User: The target is dihydroneopterin aldolase from Verrucomicrobiota, and the binder is an 87-residue minibinder.

Target sequence: MTDTIEIRKLRVTTHIGVPDEERAAPQELLLSIVMTPQASFRHLGDDIAQTVDYYAVSLELEALAAEKPRKLIETLAADVADHLLSHHPLRRVDVLVEKFILPNTECVAVRTVREKVA

Starting binder sequence: GSAARRRARSAYRAFLAVAKMQKRRFIRLVRASSSSSERKAYVRQFRRVLEVLSKFAYDRASTGRQRERVRRRREKIMDAFLRAVGQ

Structure prediction before any mutation:
Amino acid sequence: MTDTIEIRKLRVTTHIGVPDEERAAPQELLLSIVMTPQASFRHLGDDIAQTVDYYAVSLELEALAAEKPRKLIETLAADVADHLLSHHPLRRVDVLVEKFILPNTECVAVRTVREKVA
Amino acid sequence: GSAARRRARSAYRAFLAVAKMQKRRFIRLVRASSSSSERKAYVRQFRRVLEVLSKFAYDRASTGRQRERVRRRREKIMDAFLRAVGQ
């Protein structure tokens, strides 16, 4: 059985884009994260200290997005996955980044799925 | 090196930017609260918000001086928040 914790459509502000002019202005992106913790929900003992703190995760991702400009949303997705696996007891992360730049689509999105190498 | 110092400065600025936005949000929440226990809960929650954000910058700091700067700034932001909400 694989338990997951999700953060859906987290709004972050970042400087993103290949053109210098686009990257100079802040943009809002949406991050959606599916996290597979190393521990089963049934073994948490109803103790917040035993689970992944999704509120802390959301704040960390806001800070990560604001930390530096990036050209590619692929880079942001990879940085998010690396951060989550390095700082939280997760076995697997699924990171979706949505960017709203094309007039005839809902968004452009990239997705990366990473598993911790044991 | 100089790359590590640049990354540390960027993380520090990100900490400040997000903390400023969160401070404004929590001031509004405390001021809109109708009970003492609700206000106290928001104050505790904002303190935890600062702990998370400052840790982000602290972990990326390249020197002890930069880590101390993060710690001092966290305290100043918390103090300003408490003054703004009358706590």
């Amino acid at each position: 059985m694989t338990d997951t914790i999700e953060i859906r459509k987290l709004r972050v502000t970042t400087h993103i884009g290949v053109p210098d002019e686009e990257r100079a202005a802040p943009q809002e992106l949406l991050l959606s994260i599916v996290m597979t913790p190393q521990a089963s929900f049934r073994h948490l003992g109803d103790d917040i200290a035993q689970t992944v703190d999704y509120y802390a995760v959301s704040l960390e991702l806001e800070a990560l997005a604001a930390e530096k400009p990036r050209k590619l949303i692929e880079t942001l997705a990879a940085d998010v996955a690396d951060h989550l696996l390095s700082h939280h007891p997760l076995r697997r992360v699924d990171v979706l980044v949505e960017k709203f730049i094309l007039p005839n689509t809902e968004c452009v999105a990239v997705r990366t799925v990473r598993e911790k190498v044991a | 090196g100089s790359a590590a110092r640049r990354r540390a400065r960027s993380a520090y600025r990100a900490f400040l930017a997000v903390a400023k936005m969160q401070k404004r949000r929590f001031i509004r929440l405390v001021r809109a609260s109708s009970s003492s226990s609700e206000r106290k809960a928001y104050v505790r929650q904002f303190r935890r918000v600062l702990e998370v954000l400052s840790k982000f910058a602290y972990d990326r700091a390249s020197t002890g001086r930069q880590r101390e700067r993060v710690r001092r700034r966290r305290e100043k932001i918390m103090d300003a928040f408490l003054r703004a909400v009358g706590q």

Every structure and every verdict here is computed from a modelled interface, not measured. The first candidate is V49A + D59E, both in the binder's second helix. What do those positions touch, and what happens?

Model: In the starting design, V49 packs against the target's Y55 and L59, while D59 has no steady contact. The modelled interface improves, so V49A and D59E are both carried into the new parent. A49 still rests on Y55 and L59, and E59 now just reaches the target's H87. A smaller side chain may sit more easily against those two bulky residues, but the pair was changed together, so neither replacement can claim the gain.

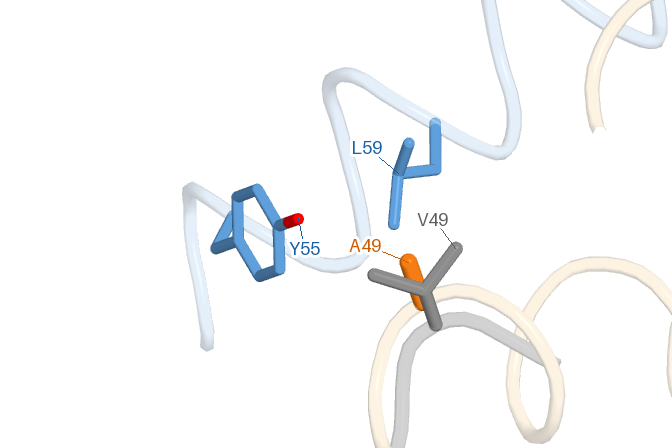
Close-up of V49A, with the old side chain in gray, the new one in orange and the target's Y55 and L59 in blue. Each close-up shows one of several predicted models, with close polar atoms joined by dashes; the text counts only contacts that most of the models share.

User: Next is S10R + V52W. One is in helix 1, the other in helix 2. What is at stake?

Model: S10 lies against the target's E67, and V52 packs on A56 and L59, a greasy patch of the target's helix. The candidate underperforms in silico by a wide margin, and the parent stays. The model no longer places either new residue with confidence. An arginine near E67 is reasonable on charge alone, so the bulk of tryptophan in place of valine is one plausible cause, though the pairing leaves that unproven.

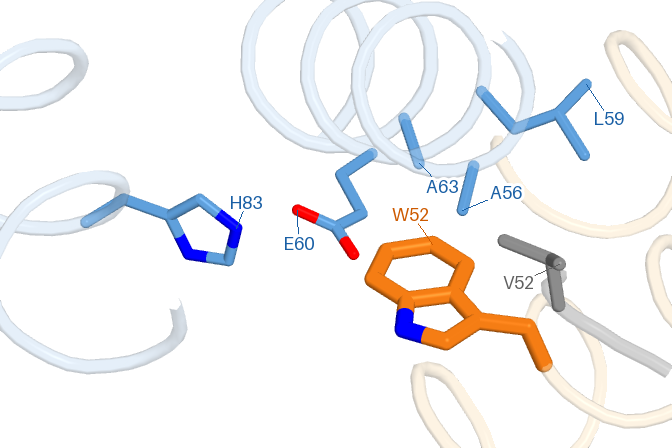
Close-up of V52W beside the target's A56, L59, E60, A63 and H83.

User: Now R48I + E59M, both in helix 2. That swaps two charged residues for greasy ones. What do they give up?

Model: R48 forms a salt bridge with the target's D53 and also lies against Y55; E59 only grazes H87. The result is predicted to be harmless: roughly level with the parent, which is kept. I48 loses the salt bridge but still packs on Y55, and M59 has no steady contact. Elsewhere, Q22 gains a hydrogen bond to the target's E62, and Q45 exchanges its packing on Y55 for a hydrogen bond from its backbone. Perhaps the retained contact with Y55 helps make up for the lost charge pair.

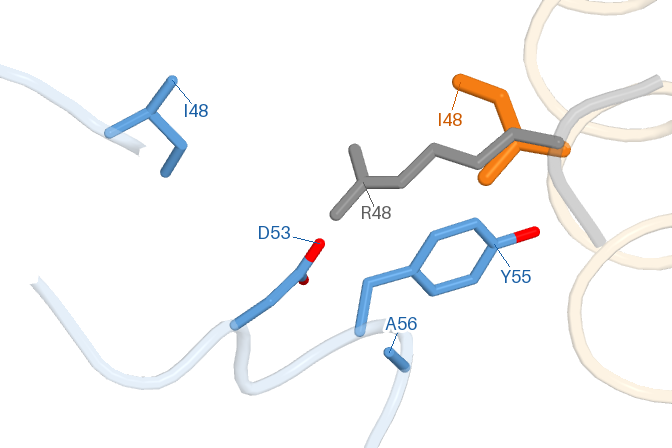
Close-up of R48I, with the target's own I48, D53, Y55 and A56 drawn.

User: What about R48E + E59A, at the same two positions?

Model: The same contacts are at risk: R48 with D53 and Y55, and E59's light touch on H87. This time the modelled interface deteriorates, and the parent is unchanged. Neither E48 nor A59 has a steady target contact, although the binder's R60 now packs on E67 as well. A likely reason is charge: E48 puts a negative group where the target already has D53, whereas isoleucine at 48 was at least neutral. A59 may also contribute.

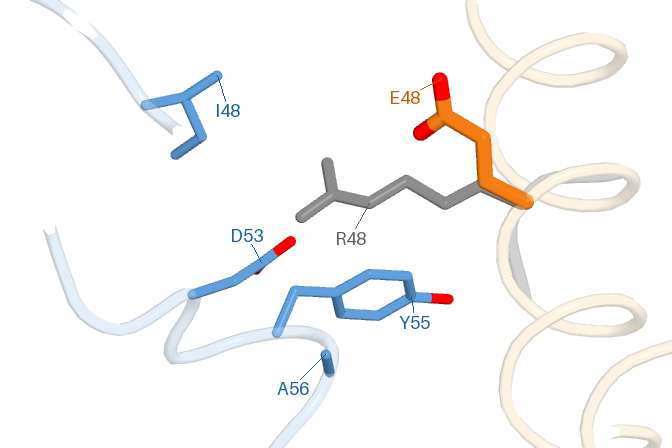
Close-up of R48E, showing the target's I48, D53, Y55 and A56.

User: Take A11P + L53I, then. A11 is in helix 1 and L53 in helix 2.

Model: A11 makes only slight contact with E67, while L53 packs on L59. The candidate is predicted to be harmful, and strongly so; the parent remains. Yet both new residues make contact: P11 packs on E67 and I53 on L59. The losses are nearby, where S10 lets go of E67 and Q45 of Y55. Proline fits poorly inside a helix because its backbone cannot donate the usual hydrogen bond, which may explain the damage, but the effect of L53I isn't isolated.

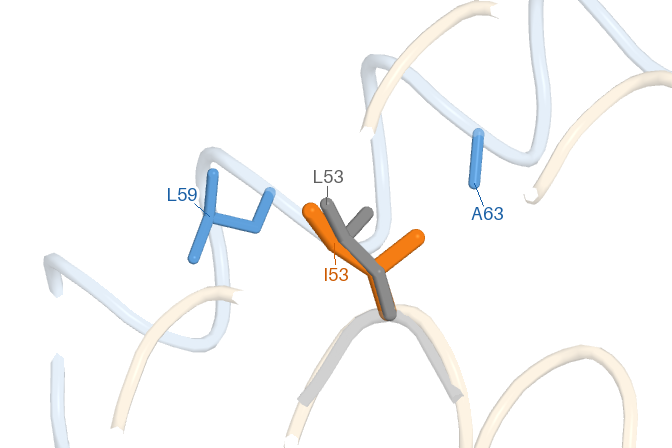
Close-up of L53I against the target's L59 and A63.

User: A single replacement now: A14W, in the middle of helix 1. What does the alanine do there?

Model: A14 sits close against the target's A63, A66 and E67. With tryptophan there, the candidate falls far behind the parent in the predictions, and A14 is kept. The model finds no trustworthy placement for W14. Since this is the only change, the verdict belongs to it: a large aromatic ring probably doesn't fit where a methyl group sat.

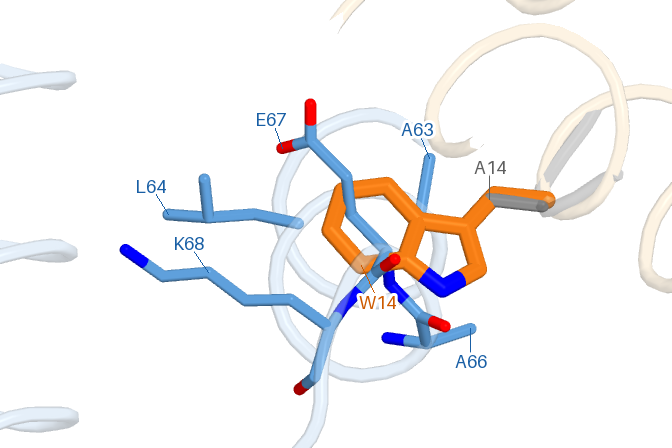
A14W laid onto the earlier design's pose, with the target's A63, L64, A66, E67 and K68 drawn.

User: And R7E + V52F? That reverses a charge in helix 1 and enlarges a side chain in helix 2.

Model: R7 forms a salt bridge with the target's E67, and V52 packs on A56 and L59. The modelled interface deteriorates badly, so neither replacement is adopted. Both residues lose any dependable position. Two explanations are open: E7 would set a negative charge near E67, and phenylalanine is much larger than valine. The candidate can't tell them apart.

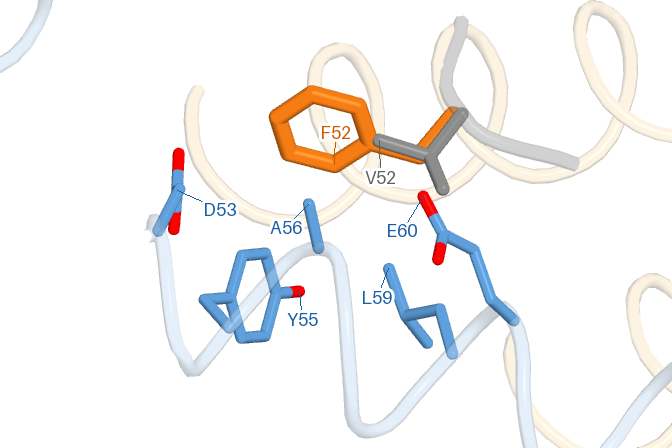
Close-up of V52F near the target's D53, Y55, A56, L59 and E60.

User: Two core-like positions of helix 2 come next, L53M + F56H. What do the originals hold?

Model: L53 packs on the target's L59, and F56 covers A63, L64 and E67. Together the replacements are predicted to be very harmful, and the parent stands. The model can't settle either M53 or H56 against the target. Histidine is more polar than phenylalanine and so probably suits the greasy A63 and L64 less well, but the methionine changed at the same time.

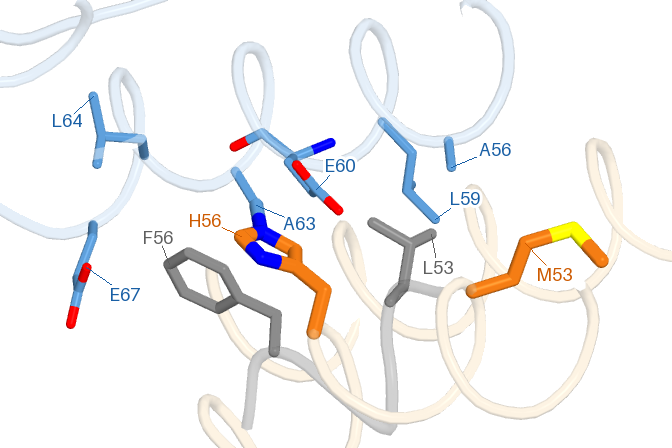
Close-up of L53M and F56H with the target's A56, L59, E60, A63, L64 and E67.

User: Consider A49V + R71L. The first restores the starting residue at 49; the second is in helix 3.

Model: A49 packs on Y55 and L59, and R71 has no steady target contact. This candidate underperforms in silico, and A49 and R71 both stay. V49 touches the same two residues as A49, L71 touches nothing steadily, and Q45 even gains a hydrogen bond to Y55. The contacts therefore don't explain the drop. It is consistent with a preference for the smaller residue at 49, though R71L could share the blame.

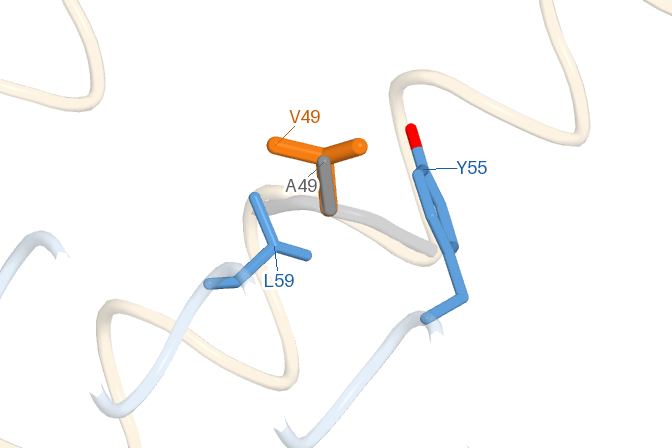
Close-up of A49V against the target's Y55 and L59.

User: Back to helix 1 with A14K, alone. Could a positive charge use the nearby E67?

Model: The alanine being replaced packs on A63, A66 and E67, so an acid is indeed within reach. Even so, the prediction is much worse than for the parent, which keeps A14. K14 has no reliable pose. Tryptophan and lysine have little in common except being far larger than alanine, so limited room is the likeliest reading.

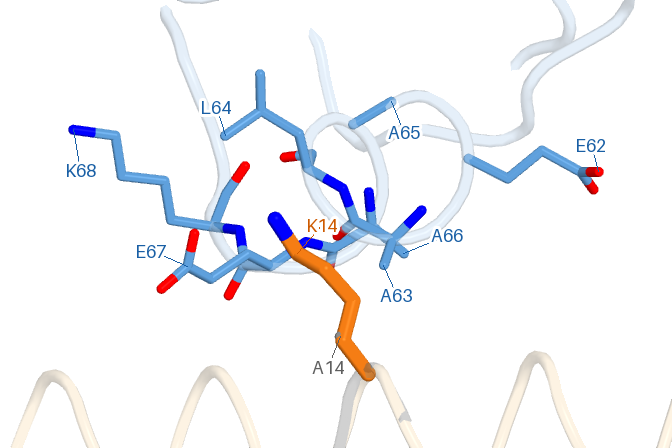
A14K laid onto the earlier design's pose, with the target's E62, A63, L64, A65, A66, E67 and K68.

User: Next, Q22N + A49I: a shorter polar side chain in helix 1 and a larger greasy one in helix 2.

Model: Q22 packs on the target's L59, and A49 on Y55 and L59. The candidate is predicted to be harmful by a large margin, so the parent holds. N22 only grazes L59, I49 keeps both of its contacts, and Q45 loses its packing on Y55. The shorter asparagine may simply reach less far, while I49 again adds bulk at 49; their shares can't be divided.

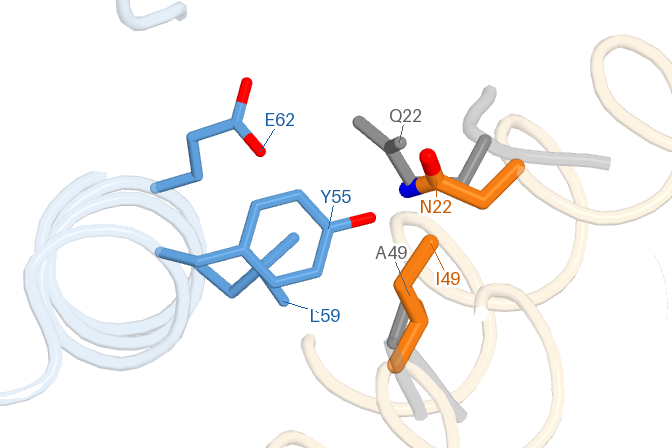
Close-up of Q22N and A49I with the target's Y55, L59 and E62.

User: E59R comes by itself. What does reversing that charge in helix 2 do?

Model: E59 has only a marginal contact with H87. The replacement is neutral in the predictions, about level with the parent, and isn't carried forward. R59 packs on H87 more firmly, and R60 adds packing on E67, yet the overall verdict doesn't move. This spot, at the margin of the contacts, seems to tolerate either charge.

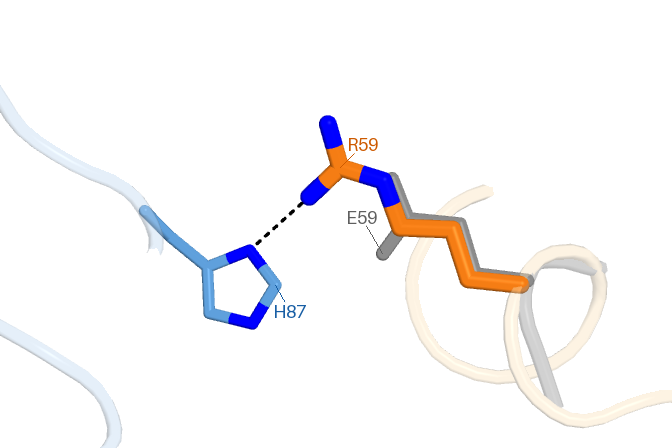
Close-up of E59R beside the target's H87.

User: Then F56H + E59D, both in helix 2.

Model: F56 packs on A63, L64 and E67; E59 lightly touches H87. The modelled interface deteriorates sharply, and F56 and E59 remain. Neither new residue is placed with confidence. This is the second poor result containing F56H, each with a different partner, which makes the loss of a large greasy ring a stronger suspect without isolating it.

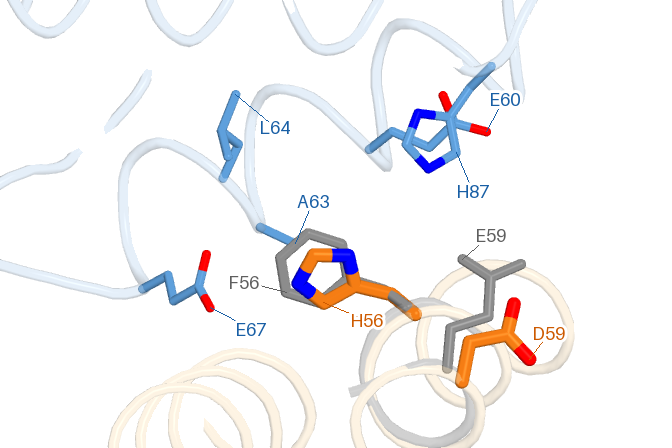
F56H and E59D laid onto the earlier design's pose, with the target's E60, A63, L64, E67 and H87.

User: Two neighbours in helix 1 now: S10Q + A11G.

Model: S10 packs on E67, and A11 just brushes the same residue. The candidate outperforms the parent in silico, so Q10 and G11 are both carried forward. Q10 still packs on E67, G11 still brushes it, and the binder's R60 now packs there too. Glutamine's longer polar side chain may suit the exposed acid better than serine's, but the credit stays shared with A11G.

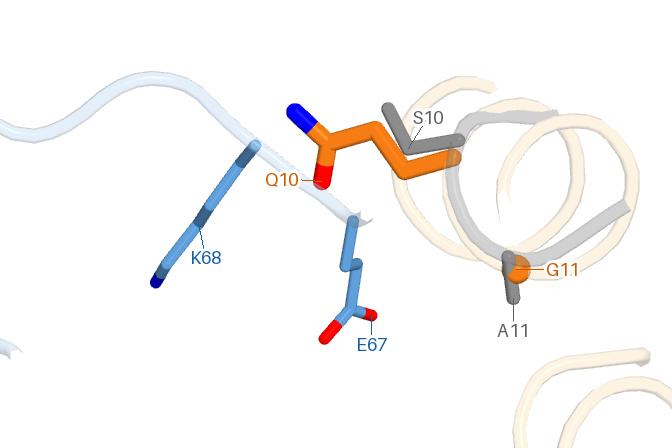
Close-up of S10Q and A11G near the target's E67 and K68.

User: With those in the parent, what does Q22H do, on its own in helix 1?

Model: Q22 packs on the target's L59. The modelled interface improves again, and H22 joins the parent. The histidine keeps the packing on L59 and adds a hydrogen bond to E62. Around it, R48 packs on Y55 and Q45's backbone hydrogen-bonds to Y55, while Q45 and A49 lose their packing on that residue. Because the change is alone, the gain is its own, probably because histidine offers both a flat ring for L59 and a polar group for E62.

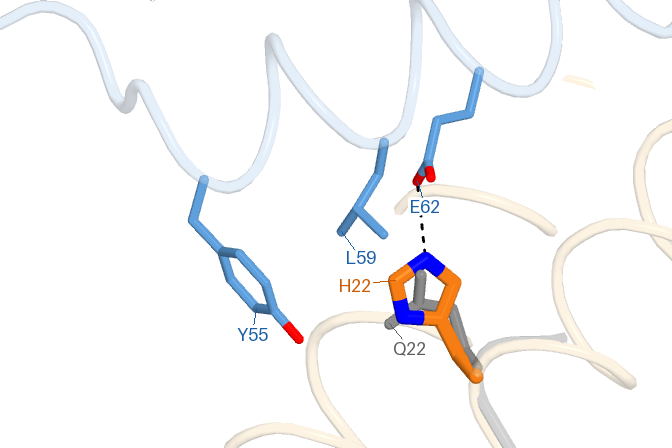
Close-up of Q22H with the target's Y55, L59 and E62.

User: How about A49K + E59Y in this new parent?

Model: Here A49 packs on L59, and E59 has a hydrogen bond to H87. The candidate fares far worse in the predictions, and the parent is retained. K49 touches both Y55 and L59, but Y59 only skims H87. More contact at 49 clearly doesn't guarantee a better prediction; a long, charged side chain is probably a poor match for this greasy spot, although the lost hydrogen bond at 59 may count too.

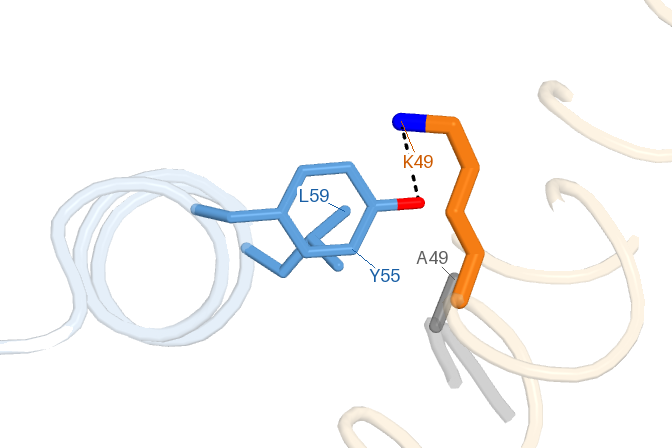
Close-up of A49K against the target's Y55 and L59.

User: And R25V + L53M, one in each of the first two helices?

Model: R25 forms a salt bridge with the target's E62, and L53 packs on L59. The pair is predicted to be strongly harmful; both original residues stay. V25 has no steady contact, whereas M53 still packs on L59. Losing the charge partner for E62 is a natural suspect, but the methionine can't be cleared.

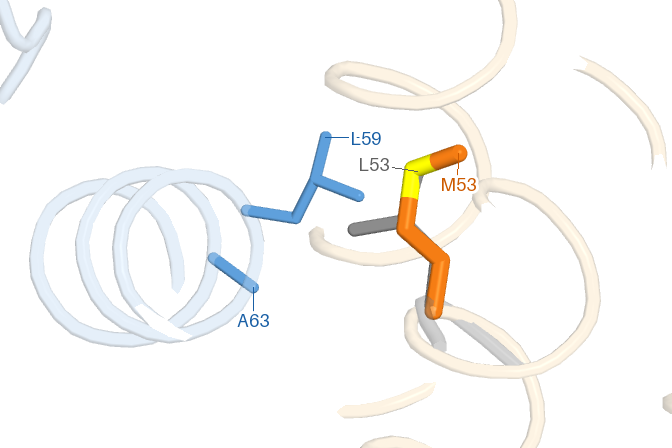
Close-up of L53M with the target's L59 and A63.

User: Q10D + R25K, both in helix 1: what then?

Model: Q10 packs on E67, and R25 has its salt bridge with E62. There is no real change in the predictions, and the parent is kept. D10 still packs on E67 despite the like charge, and K25 loses its steady contact with E62. Lysine does preserve the positive charge that valine lacked, which may be why this loss is tolerated.

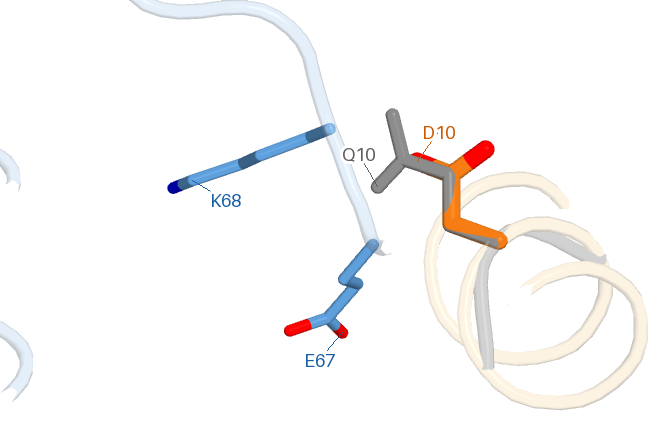
Close-up of Q10D near the target's E67 and K68.

User: Which design is best overall, and how does it compare with the start?

Model: It is the parent from Q22H, carrying S10Q + A11G + Q22H + V49A + D59E. Its modelled interface is far better than the starting design's, and is predicted with confidence.

Final binder sequence: GSAARRRARQGYRAFLAVAKMHKRRFIRLVRASSSSSERKAYVRQFRRALEVLSKFAYERASTGRQRERVRRRREKIMDAFLRAVGQ

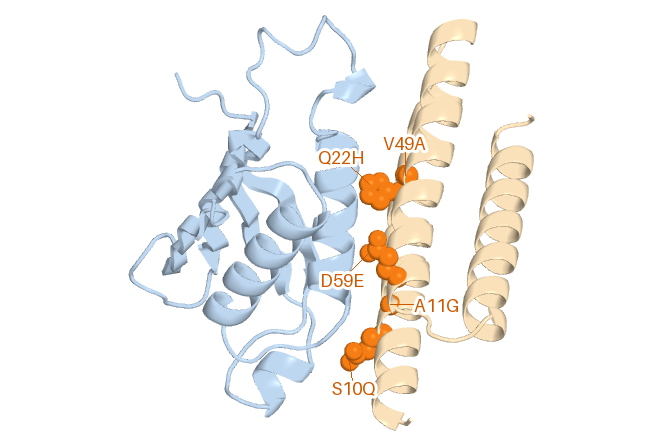
The whole final complex, with the target in pale blue, the binder in pale orange and the side chains that differ from the start as orange spheres.

User: So what does this target want from a binder?

Model: The predictions favor two helices laid against the target's helical stretch from Y55 to E67, matching its greasy face and its acids separately.

For the greasy face, they favor modest side chains in the middle. Position 14 should stay small: alanine packs on A63, A66 and E67, and both tryptophan and lysine fail there alone. Alanine also looks best at 49, beside L59, since every candidate with valine, isoleucine or lysine in its place does worse, though always with a partner change. Valine at 52 suits A56 and L59; the two larger aromatics tried there both come with large predicted losses, again in pairs. Leucine at 53 and phenylalanine at 56 are the safer choices over L59, A63 and L64, as no candidate altering them holds level. V18, on E62 and A63, is untested.

For the acids, position 22 has the clearest lesson: histidine packs on L59, bonds to E62 and improves the prediction alone. A positive charge at 25 looks prudent near E62, with lysine tolerated. At 48, arginine pairs with D53; isoleucine is tolerated, but glutamate is best avoided. R7 and R60 both pair with E67, and R60 is untested. Position 10 accepts glutamine or aspartate against E67, and 59 is forgiving, with glutamate or arginine near H87 about equal.

What to avoid, then, is bulk at 14, 49 and 52, a polar swap at 56, added negative charge facing D53, and proline within helix 1. Where replacements were paired, these remain leanings rather than rules.